Student: The target is RNA polymerase from Candidatus Regiella insecticola, possibly just one domain, whose residues take no prefix: MLQQAETWAAQYAQGVITTAKEEADDKLSNELARLVALKKVNPSIRDEEIITLQNNREQVLAHLNQASYRLDAIRLIVVTH

The starting antibody Fv, numbered sequentially along its heavy (H:) and light (L:) chains, is: VH: QVQLVQSGAEVKKPGSSVKVSCKASGGTSRSNFVSWVRQAPGQGLEWMGWINTSEGVANYAQKFQGRVIITADESSNTAYMELNSLKSEDTAVYYCAKPSRRSSGGGVSSNPLLFHIWGQGTMVTVSS VL: DIVLTQTPLSLPVSLGDQASISCRSSQSLLSSGGNNYLHWYLQKPGQSPKLLIYKASNRASGVPDRFSGSGSGTDFTLKISRVEAEDLGVYFCSQGITLEYVTFGAGTKLELK

In silico complex, binder last:
């Protein structure tokens, strides 16, 4: 009973992480696309803004990938206890 | 499996326009980006532009700015590329291509200009 | 604009040979996050291009492990450890480090001697 409940909780948490990655990818990619398009008609948008948003996007997705690894490690500990 | 199916081959006269369609069907893990890439006979690949179908915004390669219009119809999962003022140099196979959210190792792809999925190509011949 | 220079443009091989293709970028393709935004495609005769390698060294789904990519910054290499008939065609590198534009190398034709 307890071991099966822990397994279901880990599977649910992993699903949440996967959904968060997909939503972050969409939102950040869409924002980057909008900024690139806007830069063509708005001279106040600078190259640094594109570069910063690109870097932030990479960092957010990298952190979410690390959260997936940490969840997998927690799941292993839970199963062994 | 996501598939991209393009409209059929076209023969056009100089000065006219062509509009190629690209319909996405099947599968999951679709990106909001669709790019158009062309290939003249015996030549390499040339990127023309992208559209983000969720934002409804397009971005064009400088070479095609002013001659190309890329649009999308979300209700039919179809993107379009219209090239105006055709010249003989525009004779090429035109491909649509898009990223997938999936990559090797199960990670989510964050690279909007990485082309996992390609249409079959549409030959456009411009001749008098 | 970022220019990709591929060498060689033509690479004649025998089946079973190792093949090596170079792609050099006029600007660094290495992001601050440590990713190299250089990708490899194969176009077999009469077919659409297909993704082989993304971010310099990652094989796309379904790509055999005889394909490997390496390099960083401005210099990148695609290797095929043992060429098979199905590997023949034109190899293109591409970059899309920003969303502003994509460029492709001119292509390397892998063909039988």
């Amino acid at each position: 009973m307890l071991q099966q409940a822990e397994t279901w909780a880990a599977q649910y948490a992993q699903g949440v992480i996967t959904t968060a990655k997909e939503e972050a990818d969409d939102k950040l990619s869409n924002e980057l696309a909008r900024l690139v398009a806007l830069k063509k008609v708005n001279p106040s948008i600078r190259d640094e803004e594109i570069i910063t948003l690109q870097n932030n996007r990479e960092q957010v997705l990298a952190h979410l990938n690390q959260a997936s690894y940490r969840l997998d490690a927690i799941r292993l500990i839970v199963v062994t206890h | 499996q996501v598939q991209l199916v393009q409209s059929g081959a076209e023969v056009k006269k100089p000065g006219s326009s062509v509009k190629v369609s690209c319909k996405a069907s099947g599968g999951t893990s679709r990106s909001n980006f669709v790019s158009w890439v062309r290939q003249a006979p015996g030549q390499g690949l040339e990127w023309m532009g992208w559209i983000n179908t969720s934002e409804g915004v397009a971005n064009y390669a400088q070479k095609f700015q002013g001659r190309v219009i890329i649009t999308a119809d979300e209700s039919s999962n179809t993107a379009y590329m219209e090239l105006n003022s055709l010249k003989s140099e525009d004779t090429a196979v035109y491909y649509c291509a898009k990223p997938s959210r999936r990559s090797s190792g199960g990670g989510v792809s964050s690279n909007p200009l990485l082309f996992h999925i390609w249409g079959q190509g549409t030959m456009v011949t411009v001749s008098s | 604009d970022i220019v990709l220079t591929q060498t060689p443009l033509s690479l004649p091989v025998s089946l079973g040979d190792q093949a090596s293709i170079s792609c050099r970028s006029s600007q660094s393709l290495l992001s601050s996050g440590g990713n190299n935004y250089l990708h490899w495609y194969l176009q077999k005769p009469g077919q659409s291009p297909k993704l082989l390698i993304y971010k310099a060294s990652n094989r796309a789904s379904g790509v055999p492990d005889r394909f490997s990519g390496s390099g960083s910054g401005t210099d990148f290499t695609l290797k095929i450890s043992r060429v098979e008939a199905e590997d023949l065609g034109v190899y293109f590198c591409s970059q899309g480090i920003t969303l502003e534009y994509v460029t492709f190398g001119a292509g390397t034709k892998l063909e039988l001697k």

Tutor: Every structure and outcome here is a computer prediction, not a laboratory measurement.

Student: Summarise the binding consequence of threonine in place of H:Phe33, methionine in place of H:Val57 and valine in place of H:Asn59.

Tutor: Greatly reduced predicted binding. Originally, H:Phe33 rests against target Ser29 and Ala33, H:Val57 touches Ala33, and H:Asn59 hydrogen-bonds to Lys40. Valine's side chain cannot make that bond, but the variant has no reliable pose to explain the loss.

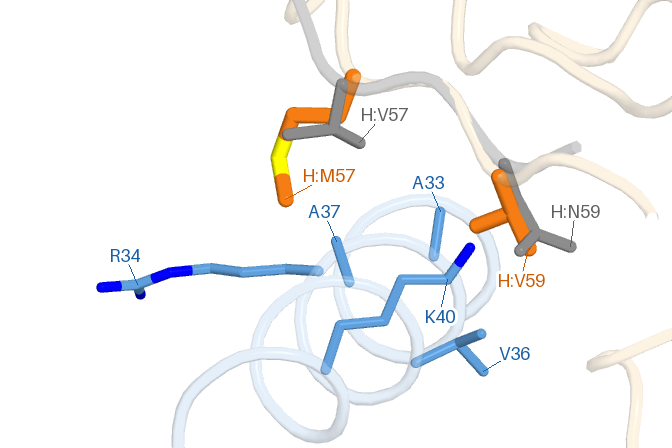
Methionine in place of H:Val57 and valine in place of H:Asn59 near Ala33 and Lys40, with old side chains gray, new ones orange and target residues blue. In every panel, a dashed line is a polar contact in that particular model; a bond that most other predictions lack is treated as absent in the text.

Student: What consequence do leucine in place of H:Phe33, glutamate in place of L:Gly33 and threonine in place of L:Leu99 have?

Tutor: Predicted binding becomes much weaker. The H:Phe33 ring goes again, and L:Leu99, which meets target Leu32, becomes smaller and more polar. Lost hydrophobic contact may matter, though the pose is again uncertain.

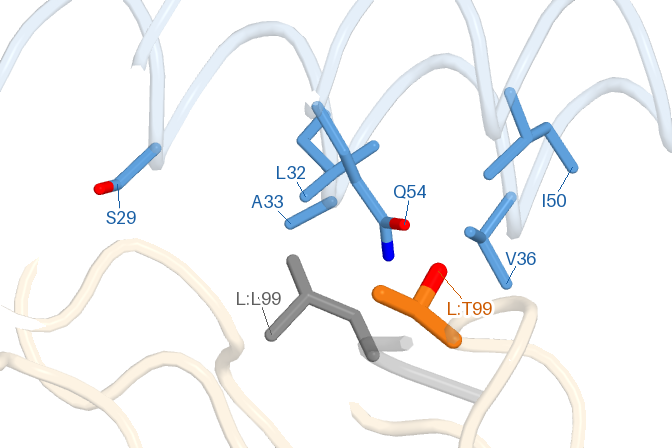
Threonine in place of L:Leu99, near target Leu32 and Val36.

Student: What happens to binding with threonine in place of H:Ser110 and leucine in place of L:Gly33?

Tutor: It likely goes up, and this becomes the working design. H:Thr110 keeps serine's backbone hydrogen bond to target Arg57 and its contact with Leu61. In CDR-L1, leucine reaches Glu58 and Gln59 where glycine had no steady partner. That added surface may help, although neither substitution is tested alone.

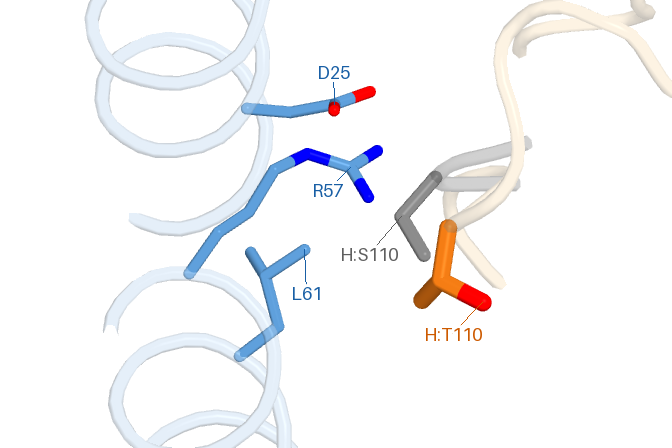
Threonine in place of H:Ser110, near target Arg57 and Leu61.

Student: What happens to affinity with valine in place of H:Phe33 and isoleucine in place of H:Asn59?

Tutor: Predicted affinity falls steeply. In the working design, these positions touch target Ser29, Ala33 and Val36. Both replacements are hydrophobic, yet no dependable pose emerges, so greasiness alone seems insufficient here.

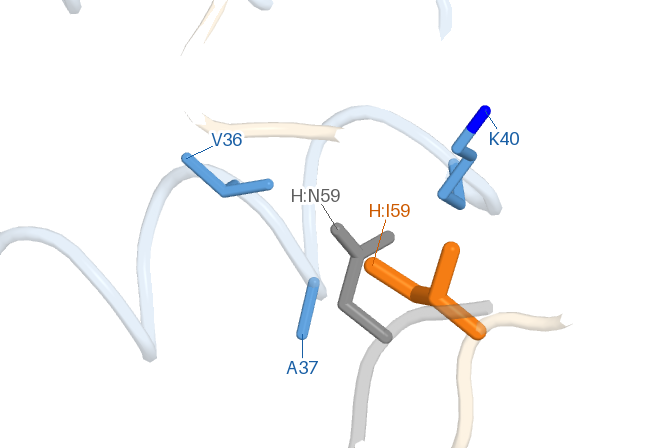
Isoleucine in place of H:Asn59, near target Val36 and Lys40.

Student: How do isoleucine in place of H:Val57, histidine in place of H:Arg101 and asparagine in place of H:Ser103 alter recognition?

Tutor: Modelled recognition worsens. H:Arg101 in CDR-H3 forms a salt bridge with target Asp26, whereas the shorter, mostly neutral histidine only grazes Glu22 and Asp25. That plausibly costs binding at this acidic patch. H:Ile57 keeps Ala33 and trades Ala37 for Arg34, while H:Asn103 adds only faint contact.

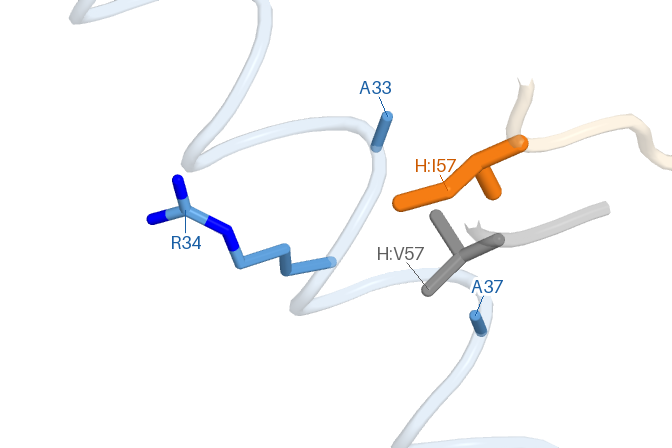
Isoleucine in place of H:Val57, near target Ala33, Arg34 and Ala37.

Student: Are threonine in place of H:Ser103, tryptophan in place of H:Pro112 and lysine in place of L:Leu33 an upgrade?

Tutor: No, they are a predicted sideways move and are not kept. Tryptophan meets target Ser29, Leu32 and Ala33 instead of proline's Arg57, but H:Asn52 and H:Val57 lose Ala33. Lysine exchanges Glu58 and Gln59 for Asn55, and H:Thr103 finds no steady partner. Gains and losses may cancel.

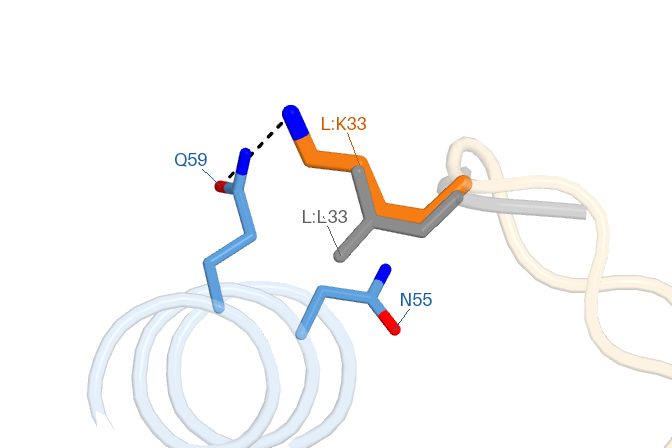
Lysine in place of L:Leu33 near target Asn55 and Gln59, with the old binder overlaid on the new pose.

Student: Summarise the consequence of tyrosine in place of H:Val108 and tyrosine in place of L:Ile97.

Tutor: Enhanced predicted binding, so both join the working design. H:Tyr108 lies against target Lys21 and Glu22, where valine met Lys21 and Asp25. An aromatic ring can cover the carbon stems of such charged residues. L:Tyr97 preserves a backbone hydrogen bond to Gln54, while nearby L:Leu99 gains Val36 and its own backbone bond to Gln54. The credit could belong to either substitution.

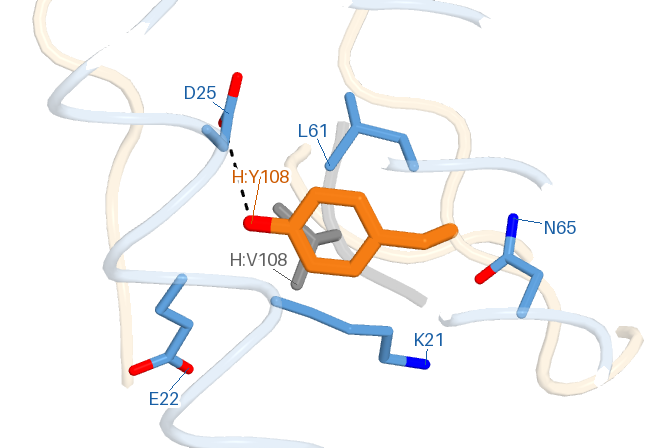
Tyrosine in place of H:Val108, near target Lys21, Glu22 and Asp25.

Student: What consequence do serine in place of H:Gly107 and histidine in place of L:Glu100 have?

Tutor: Binding is predicted to become weaker. In CDR-L3, histidine still touches target Val36 and Lys39 but gives up glutamate's Lys39 salt bridge and Ile50 contact. L:Leu99 also loses its bond to Gln54, and H:Ser107 makes no steady contact. Glutamate sits near the like-charged Asp47, so its charge may be a mixed blessing, and the cause remains uncertain.

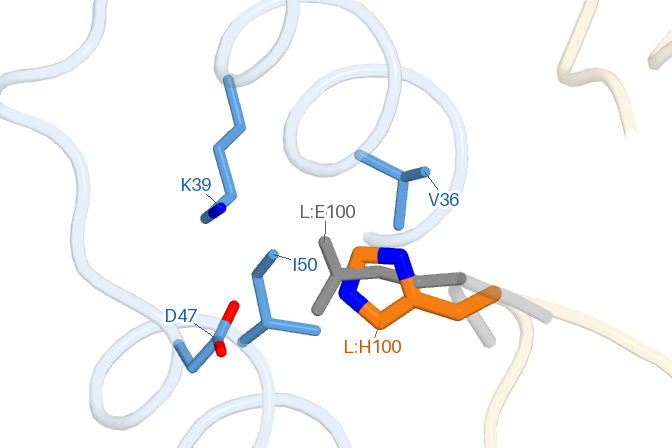
Histidine in place of L:Glu100, near target Val36, Lys39, Asp47 and Ile50.

Student: What happens to binding with leucine in place of H:Ser29 and isoleucine in place of L:Thr98?

Tutor: It likely stays put, and neither is kept. Isoleucine extends threonine's contact with target Ile51 to Asp47 and Ile50, a sensible match for a partly hydrophobic patch. However, leucine forfeits serine's hydrogen bond to Glu22, and H:Asn32 and H:Ser54 lose theirs to Asn30, perhaps offsetting that gain.

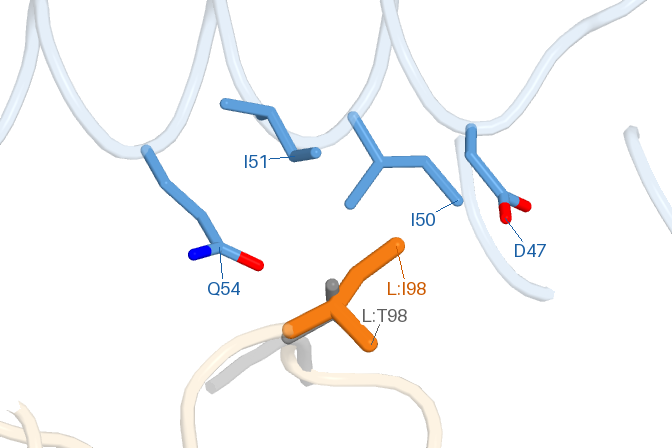
Isoleucine in place of L:Thr98, near target Asp47, Ile50 and Ile51.

Student: What happens to affinity with aspartate in place of H:Phe33 and asparagine in place of H:Gly106?

Tutor: Computed affinity falls sharply. Aspartate merely brushes target Ser29 and misses Ala33, while position H:106 has no steady partner before or after. A short, charged group is probably a poor substitute for a broad ring against these small residues.

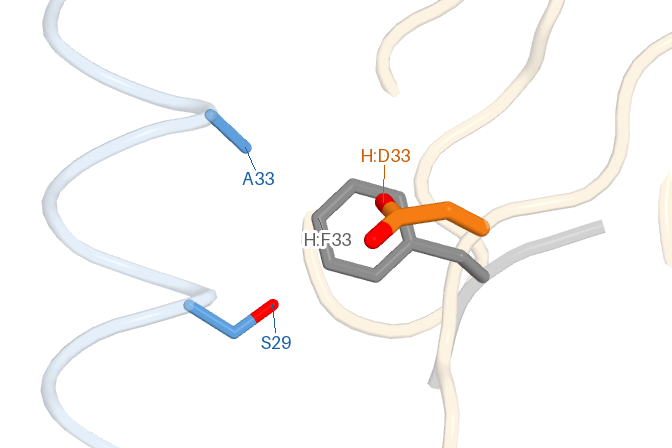
Aspartate in place of H:Phe33, near target Ser29 and Ala33.

Student: How do isoleucine in place of H:Val57, leucine in place of H:Pro112 and isoleucine in place of L:Thr98 alter recognition?

Tutor: Predicted recognition improves, and all three enter the working design. H:Ile57 settles against target Ala33 and Arg34, where valine only skimmed Ala33 and Ala37. H:Leu112 keeps Arg57 and adds Ser29, and L:Ile98 again spans Asp47, Ile50 and Ile51. Fuller hydrophobic coverage seems to help, even though H:Phe33 loses Ala33. Both isoleucines appeared in trials that brought no gain, so accompanying substitutions matter.

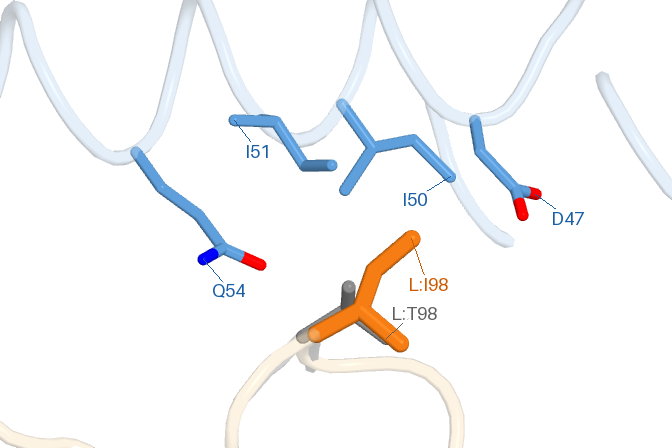
Isoleucine in place of L:Thr98, beside target Ile50, Ile51 and Gln54.

Student: Are aspartate in place of H:Phe33, leucine in place of H:Glu55 and glutamate in place of H:Tyr108 an upgrade?

Tutor: No, they are a large predicted downgrade. Aspartate hardly reaches target Ser29, and leucine touches Asn30 and Arg34 without the Arg34 salt bridge. H:Glu108 loses tyrosine's contacts with Lys21 and Asp25 and its backbone hydrogen bond to Asn65. Any of these could contribute.

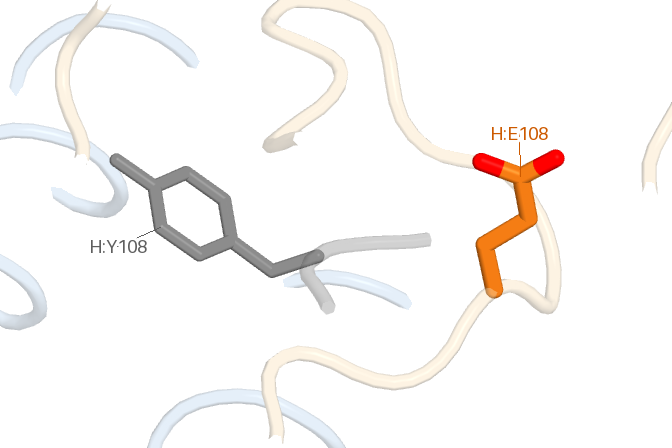
Glutamate in place of H:Tyr108, with the old binder overlaid on the new pose and no target residue near enough to draw.

Student: Summarise the consequence of histidine in place of H:Ser29 and threonine in place of H:Trp50.

Tutor: Greatly reduced predicted binding. Histidine preserves the hydrogen bond to target Glu22. In CDR-H2, though, tryptophan covers Ala33 and Val36, and little threonine reaches neither steadily. Uncovering that hydrophobic patch is the likelier cause.

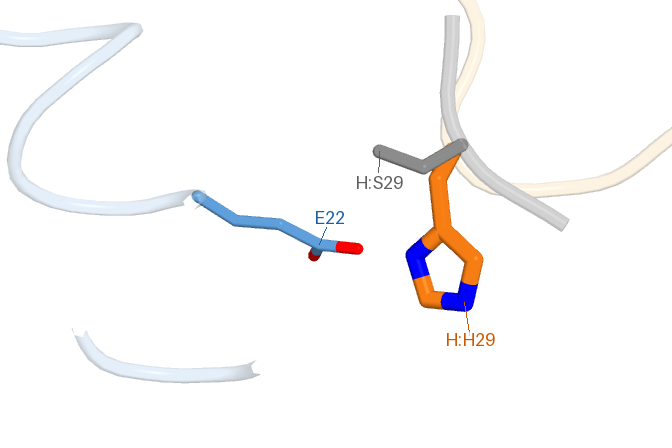
Histidine in place of H:Ser29, near target Glu22.

Student: What consequence do asparagine in place of H:Gly107, arginine in place of L:Tyr37 and serine in place of L:Glu100 have?

Tutor: Essentially none; predicted binding is unchanged, and the working design stays. Serine abandons the salt bridge to target Lys39 but removes the like charge near Asp47. Arginine replaces tyrosine's hydrogen bond to Glu58 with a salt bridge and also bonds to Asn55, while asparagine meets Asn65. The Lys39 bridge thus seems dispensable, at least in this combination.

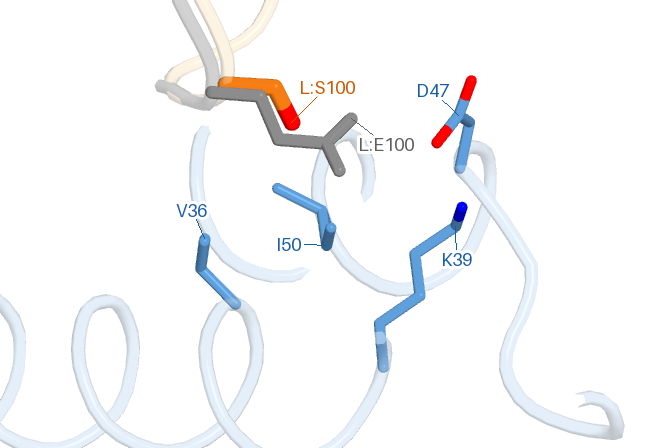
Serine in place of L:Glu100, near target Lys39, Asp47 and Ile50.

Student: What happens to binding with isoleucine in place of H:Tyr108, tryptophan in place of L:Tyr37 and glutamine in place of L:Ile98?

Tutor: It likely goes down. H:Ile108 retains tyrosine's contacts and adds target Leu61, so suspicion falls on the light chain. Tryptophan touches Glu58 without hydrogen-bonding to it, and polar glutamine loses Ile50 and only skims Asp47, Ile51 and Gln54.

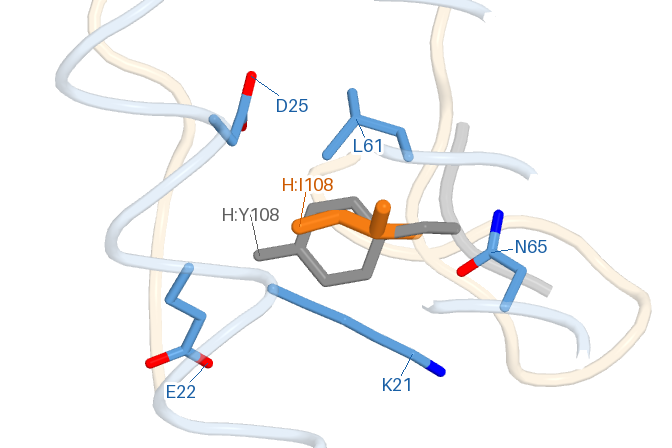
Isoleucine in place of H:Tyr108, near target Lys21, Asp25, Leu61 and Asn65.

Student: What happens to affinity with glutamate in place of H:Ile57 and lysine in place of H:Tyr108?

Tutor: Predicted affinity falls. Glutamate loses target Ala33 and scarcely meets Arg34, despite their opposite charges. Lysine keeps none of tyrosine's contacts with Lys21, Asp25 or Asn65. Both sites appear to value nonpolar surface over charge.

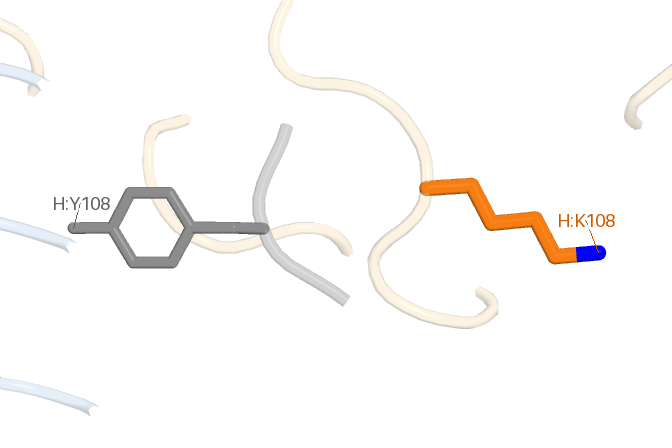
Lysine in place of H:Tyr108, with the old binder overlaid on the new pose and no target residue within drawing range.

Student: How do leucine in place of H:Phe33 and arginine in place of H:Tyr108 alter recognition?

Tutor: Modelled recognition worsens greatly. Leucine loses target Ser29, and arginine, like lysine, finds no steady partner despite the acidic residues along that helix. H:Ser29 also lets go of Glu22. Removing both aromatic rings probably loosens this side of the interface.

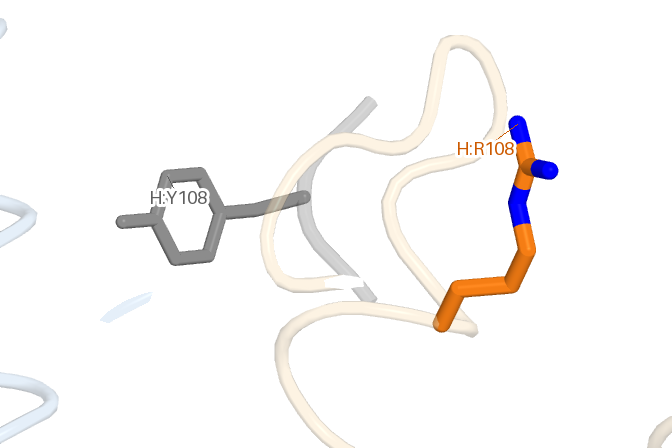
Arginine in place of H:Tyr108, with the old binder overlaid on the new pose and no target residue close enough to show.

Student: Are arginine in place of H:Glu55 and glutamate in place of H:Gly107 an upgrade?

Tutor: No, they are a predicted sideways move and are not kept. Arginine stays against target Asn30 but loses the Arg34 salt bridge, suggesting that bridge is not essential. H:Glu107 has no steady partner, and H:Tyr108 loses Asp25 and Asn65. The contacts do not explain why this costs so little.

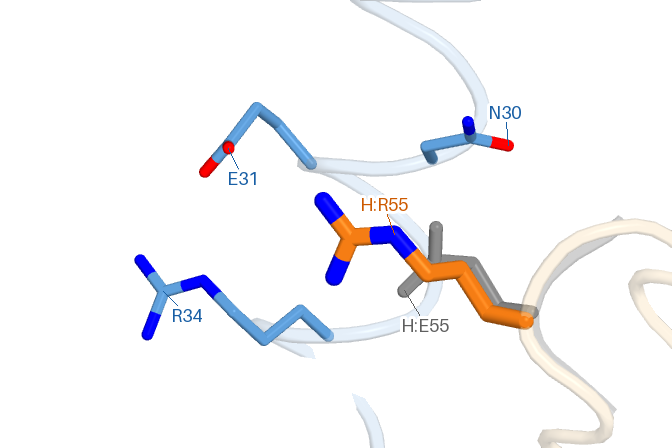
Arginine in place of H:Glu55, near target Asn30, Glu31 and Arg34.

Student: Which design is best overall?

Tutor: The working design carrying H:Ile57, H:Tyr108, H:Thr110, H:Leu112, L:Leu33, L:Tyr97 and L:Ile98. It has a confidently modelled interface and is predicted to bind far better than the start: VH: QVQLVQSGAEVKKPGSSVKVSCKASGGTSRSNFVSWVRQAPGQGLEWMGWINTSEGIANYAQKFQGRVIITADESSNTAYMELNSLKSEDTAVYYCAKPSRRSSGGGYSTNLLLFHIWGQGTMVTVSS VL: DIVLTQTPLSLPVSLGDQASISCRSSQSLLSSLGNNYLHWYLQKPGQSPKLLIYKASNRASGVPDRFSGSGSGTDFTLKISRVEAEDLGVYFCSQGYILEYVTFGAGTKLELK

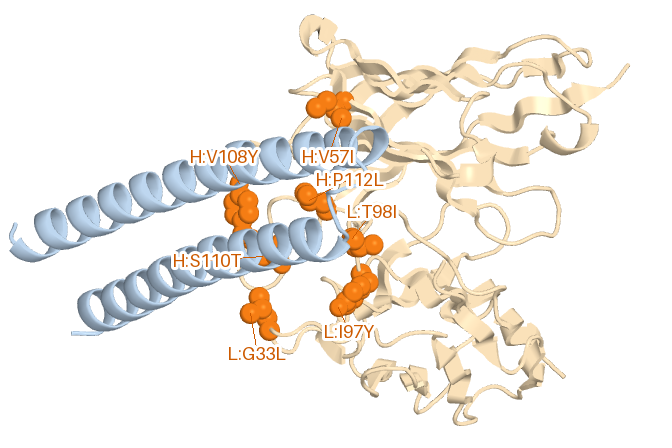
The whole final complex, with the target pale blue, the binder pale orange and side chains that differ from the start as orange spheres.

Student: What does this target want from a binder?

Tutor: The predictions favor broad, largely nonpolar coverage of its helices, though substitutions always come in groups, so individual roles are inferred. They favor aromatic H:Phe33 and H:Trp50 over target Ser29, Ala33 and Val36, and hydrophobic side chains at H:57 against Ala33, H:112 between Ser29 and Arg57, L:33 near Gln59, L:98 against Ile50 and Ile51, and L:99 against Leu32 and Val36. Position H:108 suits an uncharged side chain, preferably tyrosine, beside Lys21.

Among polar contacts, they favor H:Arg101 facing Glu22, Asp25 and Asp26, and a hydrogen-bond donor at L:37 for Glu58. The salt bridges from H:Glu55 and L:Glu100 look more negotiable. They argue against charge at H:57 or H:108, glutamine at L:98 and shrinking H:Trp50. Above all, they argue against replacing H:Phe33, since every variant lacking it is predicted to bind far worse.